# Shaping a nanobody interface against a DUF3489 protein

The target is a DUF3489 domain-containing protein from Rhodobacterales, possibly represented here by a single domain. The site is largely helical, combining small and nonpolar residues with several basic side chains.

Target sequence: MSKRKQTKIDKVQHLLRRPSGASLEALCKATGWQPHSVRAALSGLRKKGVTIERRTSDKPNGPSTYHLAAGTGEAS

Starting nanobody: QVKLQESGGGLVQPGESLTLSCAVSVRISSLAAIGWYRQAPGKQREMVASIYADGYIEYLDSVKGRFTVSRDNTKNTVKLQMNSLKPEDTAIYYCNAILLGDYGLYFYWGQGTQVTVSS

Modelled complex:
């Protein structure tokens, strides 16, 4: 069996790199996780030194989106 | 690994209060989340209150305003103050810790403490 198992954390980070980022709902759909698990994952990534920016929507009642900041997601 | 020990459960009447406490075997500051879940007979386990590493606190809607979760990083404890208890709050309450590891989220659970609110 392949020893590589792409993780749901990898999916989270992939979505956060998009220019559009991802809402909490989009992250739940991509991972199959409940909101509290997605929040824990974002919290855990921040603990590991990943800078995750929350951007508020300019639409009424629009969801916030989460984004990797360039300085922390940058490869050397 | 992370070990969790709950205390403070019991039998109470509606409207009364209880304080649950959880001793945590690692620094709480190293966790992605710490909090409380509950499971009533025949129901799925549900999140009651969670504290995330950035300090954000999330509550189950039905307990907002009645329950307060707190942590003491010095004593390595997490508490759940439960006020205005109702029969629907009857459940086993579990302390929960979430760590982000290499392969995803790792959930750690205590043995649980029974809370019974008689009618």

Nothing here is measured experimentally: all structures and outcomes are computed predictions. Numbering is sequential along each chain, not by antibody convention. Swaps are made in the binder, and each variant is compared with the working design, the best so far, which only an improvement replaces.

## 1. A53S and L100I

In CDR2, Ala53 touches target Lys47 and hydrogen-bonds through its backbone to target Ser43. In CDR3, Leu100 rests against target Ile9, Gly44, Leu45 and Lys48. If both swaps are made, binding is predicted to be poorer. No reliable pose emerges, and neither swap can be singled out.

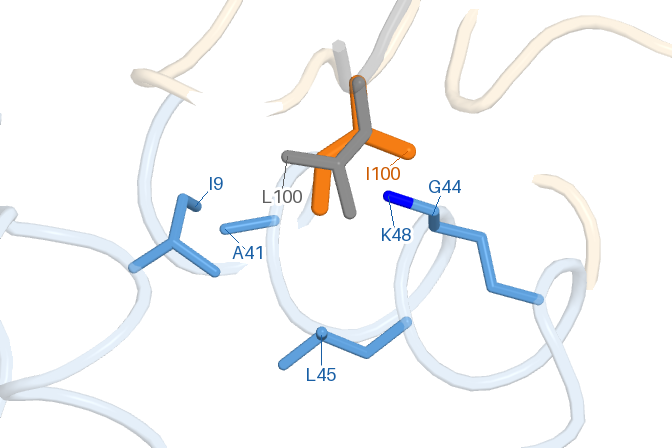
L100I beside target Ile9, Gly44, Leu45 and Lys48, with the old side chain gray, the new one orange and target residues blue. Here and below, any dashes link polar atoms that lie close in one sampled model; the text counts only contacts that most of the models share.

## 2. D54L and Y56H

In CDR2, Asp54 forms a salt bridge with target Arg46, and Tyr56 leans on target Arg39. With these swaps introduced, predicted affinity falls sharply. The pose is uncertain, but removing an acid beside target arginines may contribute.

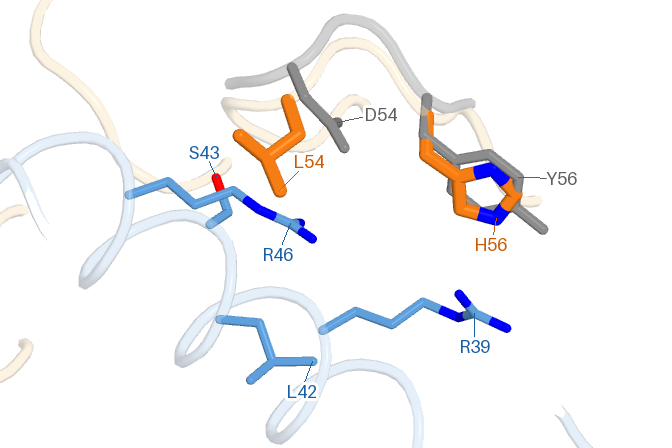
D54L and Y56H, laid onto the earlier design's pose, near target Arg39 and Arg46.

## 3. Y103D, G104D and F107N

CDR3 residues Tyr103, Gly104 and Phe107 only graze target Thr7, Ile9 and Ser37, respectively. The variant is a predicted improvement, and all three swaps are carried forward.

Asp103 contacts target Thr7 and forms backbone-to-backbone hydrogen bonds with target Lys8 and Ile9. Asp104 hydrogen-bonds to target Trp33, while Asn107 has no stable partner. Binder Ser29 and Ala32 lose their backbone bonds to the target. The new CDR3 anchoring probably outweighs these losses.

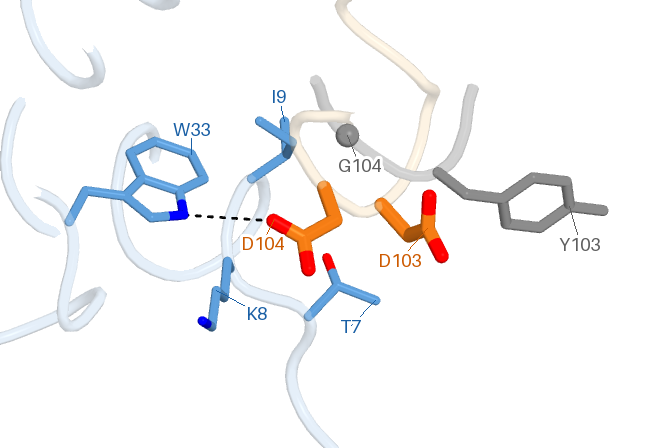
Y103D and G104D with target Thr7, Lys8, Ile9 and Trp33.

## 4. Y52T, A53Q and L100N

CDR2's Tyr52 covers target Arg39 and Ala40, Ala53 meets target Ser43 and Lys47, and Leu100 occupies the patch around target Leu45. Against the working design, this variant loses heavily on predicted affinity. It cannot be placed confidently; lost nonpolar packing is one possible cause.

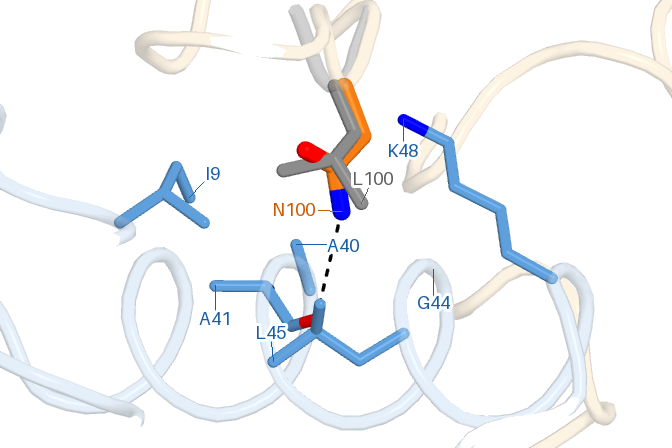
L100N among target Ile9, Gly44, Leu45 and Lys48.

## 5. D54P and D102E

Asp54 now hydrogen-bonds to target Ser43, while CDR3's Asp102 brushes target Thr7, Ile9 and Lys48. If both are swapped, binding is expected to be poorer. Pro54 makes no lasting contact, Glu102 only skims target Lys48, and binder Asp103 loses its bond to target Ile9. Proline has neither a backbone NH nor a polar side chain, which may matter here.

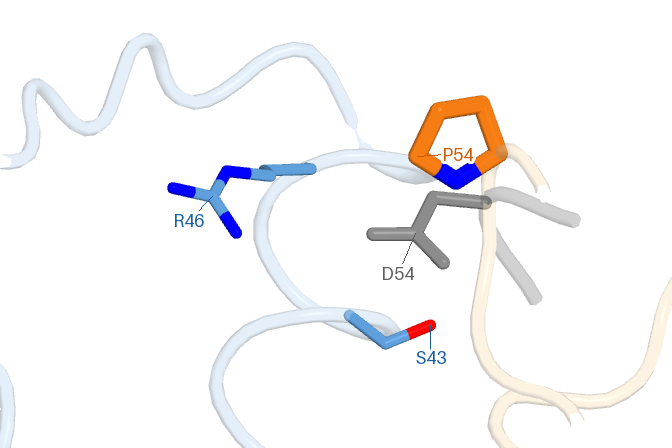
D54P near target Ser43 and Arg46.

## 6. Y52L

Tyr52 lies against target Arg39 and Ala40. With leucine introduced, predicted affinity rises, and the swap is kept. Leu52 retains both contacts and adds target Ser43, while target His36 exchanges its hydrogen bond with binder Tyr37 for bonds with binder Ser50 and Glu58. Leucine plausibly fits this helix face better than a broad ring.

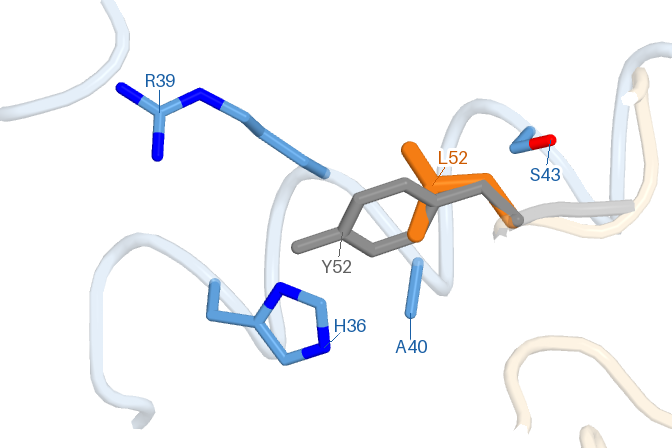
Y52L with target His36, Arg39, Ala40 and Ser43.

## 7. D103Y

Asp103 touches target Thr7 and bonds to the backbone of target Lys8 and Ile9. Restoring tyrosine is a large predicted regression from the working design. The same contacts persist, so they do not explain it. Aspartate's charge may suit target Lys8 and the start of its helix.

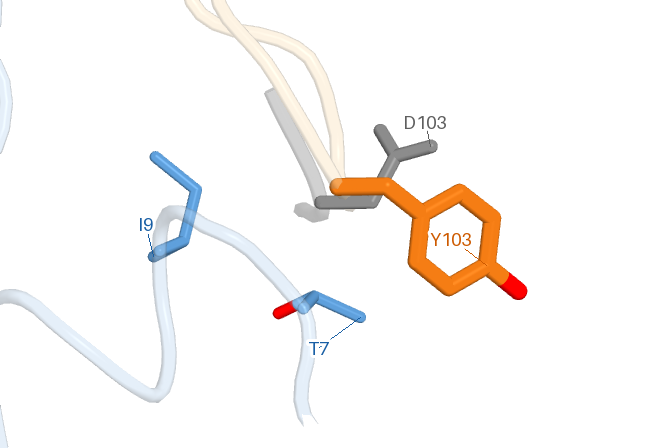
D103Y beside target Thr7 and Ile9.

## 8. S29F

In the working design, the backbone of CDR1's Ser29 again bonds to target Lys47. The S29F variant loses by a wide margin on predicted affinity. Phe29 finds no steady partner, and binder Ala32, Ala53 and Glu58 each lose a contact, although Asp102 gains a salt bridge to target Lys48. The bulky ring may shift how the loops sit.

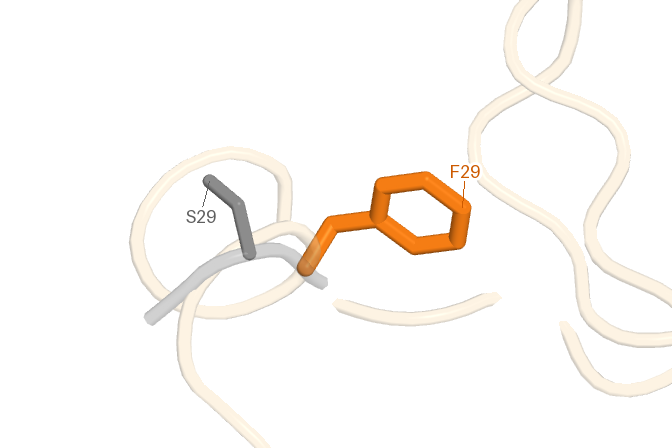
S29F, with the old binder laid onto the new pose and no target residue close enough to draw.

## 9. A32N and E58D

CDR1's Ala32 sits on target Ala40, while CDR2's Glu58 hydrogen-bonds to target His36 and pairs with target Arg39. If both swaps are made, binding is predicted to be much poorer. Both new residues make only glancing contact, and binder Asp103 loses its anchoring. Asparagine may be too large for its place, aspartate too short, or both.

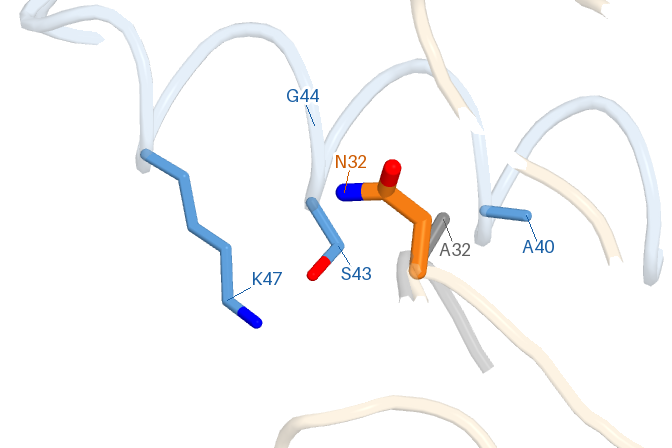
A32N near target Ala40, Ser43, Gly44 and Lys47.

## 10. L105I

CDR3's Leu105 contacts target Trp33, Ser37 and Ala41. With isoleucine introduced, predicted affinity holds roughly steady, so leucine stays. Ile105 keeps the first two contacts and binder Leu100 picks up the third, which may compensate.

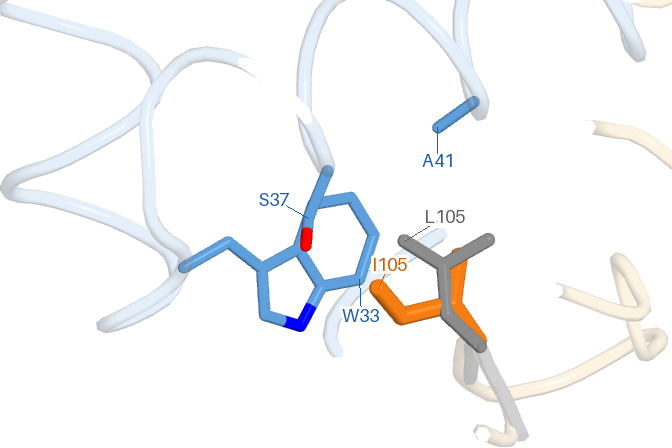
L105I with target Trp33, Ser37 and Ala41.

## 11. S50G and N107F

CDR2's Ser50 hydrogen-bonds to target His36, while Asn107 has no consistent contact. This variant is a predicted improvement and becomes the working design.

Gly50 scarcely reaches target His36, but the restored Phe107 rests on target Ser37. Binder Asp102 gains a salt bridge to target Lys48, and Asp104 loses its bond to target Trp33. The added packing and charge pairing may explain the gain, though neither swap is tested alone.

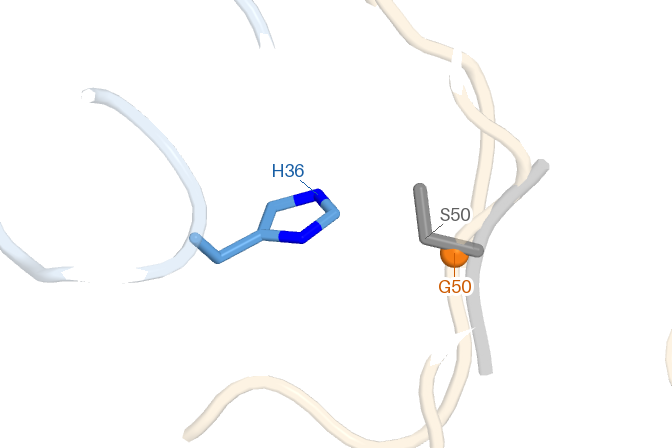
S50G beside target His36.

## 12. A33V, L52V and D102S

CDR1's Ala33 grazes target His36 and Ala40, Leu52 spans target Arg39, Ala40 and Ser43, and Asp102 pairs with target Lys48. Against the working design, the variant loses badly on predicted affinity. No dependable pose results. Valine's shorter reach at 52 and the missing charge at 102 are possible causes.

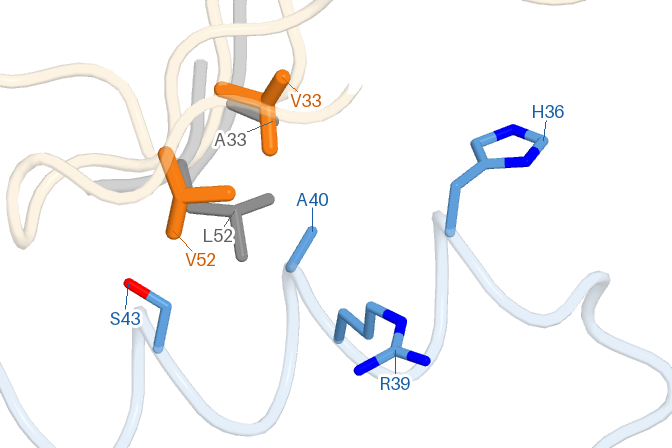
L52V and A33V near target His36, Arg39, Ala40 and Ser43.

## 13. L52F, D103Y and D104N

Leu52 contacts target Arg39, Ala40 and Ser43, Asp103 holds target Thr7 through Ile9, and Asp104 lies against target Lys8. If all three are swapped, binding is expected to be far poorer. Phe52 trades target Ser43 for His36, Tyr103 loses the backbone bond to target Lys8, and Asn104 makes only faint contact. D103Y, unfavorable alone earlier, could account for much of this.

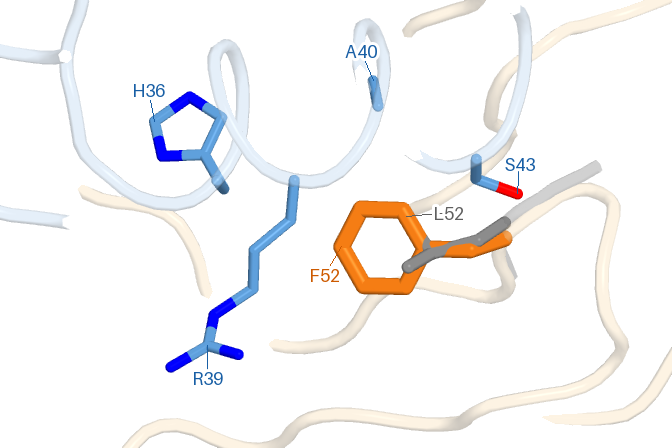
L52F with target His36, Arg39, Ala40 and Ser43.

## 14. G50D, L52R and I98Y

Gly50 lies near target His36, while Leu52 and CDR3's Ile98 both touch target Ala40. With these swaps introduced, predicted affinity drops steeply. The pose is unresolved. Larger side chains may crowd the helix, and Arg52 may repel target Arg39.

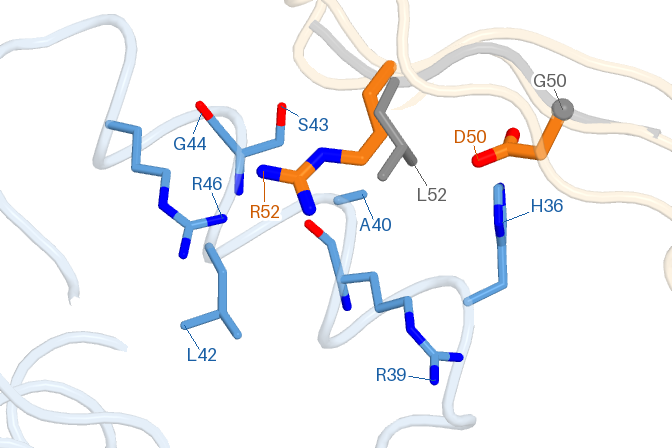
L52R and G50D, laid onto the earlier design's pose, near target His36, Arg39, Ala40 and Ser43.

## 15. L100P

Leu100 nestles among target Ile9, Gly44, Leu45 and Lys48. The swap is a large predicted regression. Pro100 merely brushes target Gly44 and Lys48, and CDR2 loses some contact with target Ser43, although binder Gly101 gains a backbone bond to target Lys48. Proline is probably too short to fill the patch.

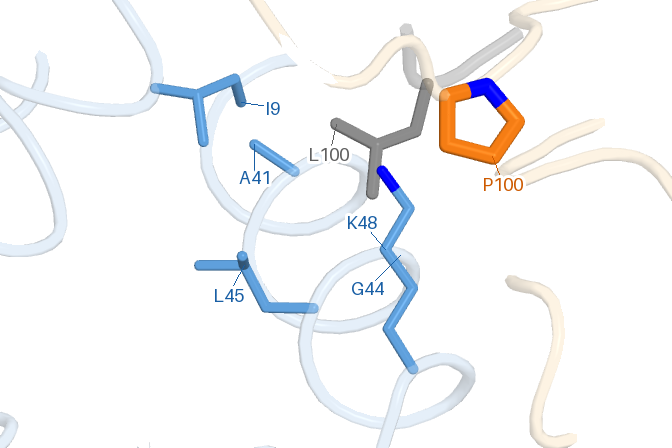
L100P among target Ile9, Gly44, Leu45 and Lys48.

## 16. L52M, A53I and L105F

Leu52 and Ala53 both meet target Ser43, and Leu105 touches target Trp33, Ser37 and Ala41. Against the working design, this variant loses heavily on computed affinity. Without a trustworthy pose, crowding at 53 or 105 is only a conjecture.

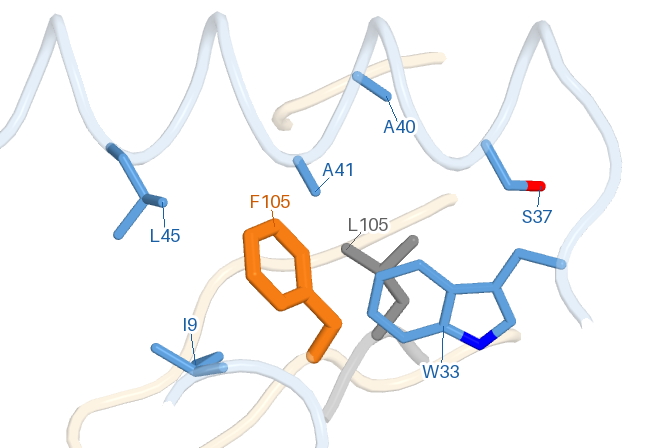
L105F near target Trp33, Ser37 and Ala41.

## 17. L100F

Leu100 contacts target Ile9, Gly44, Leu45 and Lys48. If phenylalanine replaces it, binding is predicted to be much poorer. Phe100 keeps these partners and adds target Ala41, but binder Ala53 loses its packing against target Ser43, and Asp54 its backbone bond there. Proline causes the same CDR2 losses, suggesting that leucine's particular shape lets both loops seat together.

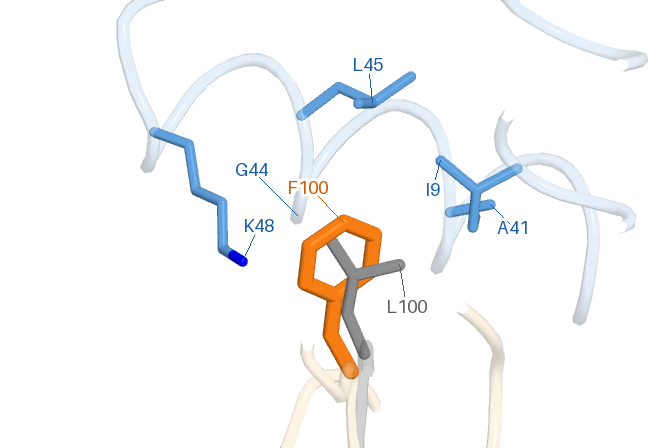
L100F among target Ile9, Ala41, Gly44, Leu45 and Lys48.

## What the target wants from a binder

The best design is variant 11, which carries S50G, Y52L, Y103D and G104D, with Phe107 restored. Its interface is confidently modelled, and it is predicted to bind far better than the starting nanobody.

Final sequence: QVKLQESGGGLVQPGESLTLSCAVSVRISSLAAIGWYRQAPGKQREMVAGILADGYIEYLDSVKGRFTVSRDNTKNTVKLQMNSLKPEDTAIYYCNAILLGDDDLYFYWGQGTQVTVSS

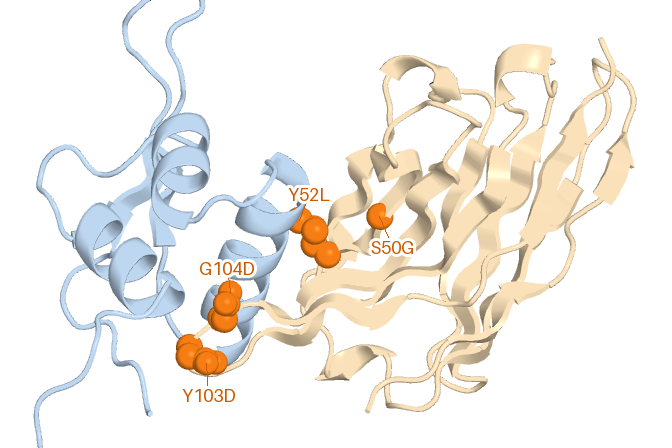
The final complex, with the target pale blue, the binder pale orange and side chains that differ from the start as orange spheres.

The predictions favor medium-sized aliphatic side chains against the target helix running from His36 to Lys48. Leucine is preferred at binder positions 52 and 100, and leucine or isoleucine serves at 105. Small residues at 32, 50 and 53, together with Ile98 and Phe107, accompany this core, though none is tested alone.

Around the core, the predictions favor acidic binder residues: Glu58 by target His36 and Arg39, Asp102 by target Lys48, and Asp103 and Asp104 by target Lys8. The evidence is clearest for Asp103. Backbone hydrogen bonds from binder positions 29, 53, 54 and 103 complete the interface.

The predictions disfavor the aromatic rings tried at 29, 52, 100 and 103, proline at 100, and combinations that enlarge closely packed residues or remove acids. An added local contact is not enough when the rest of the modelled interface loosens.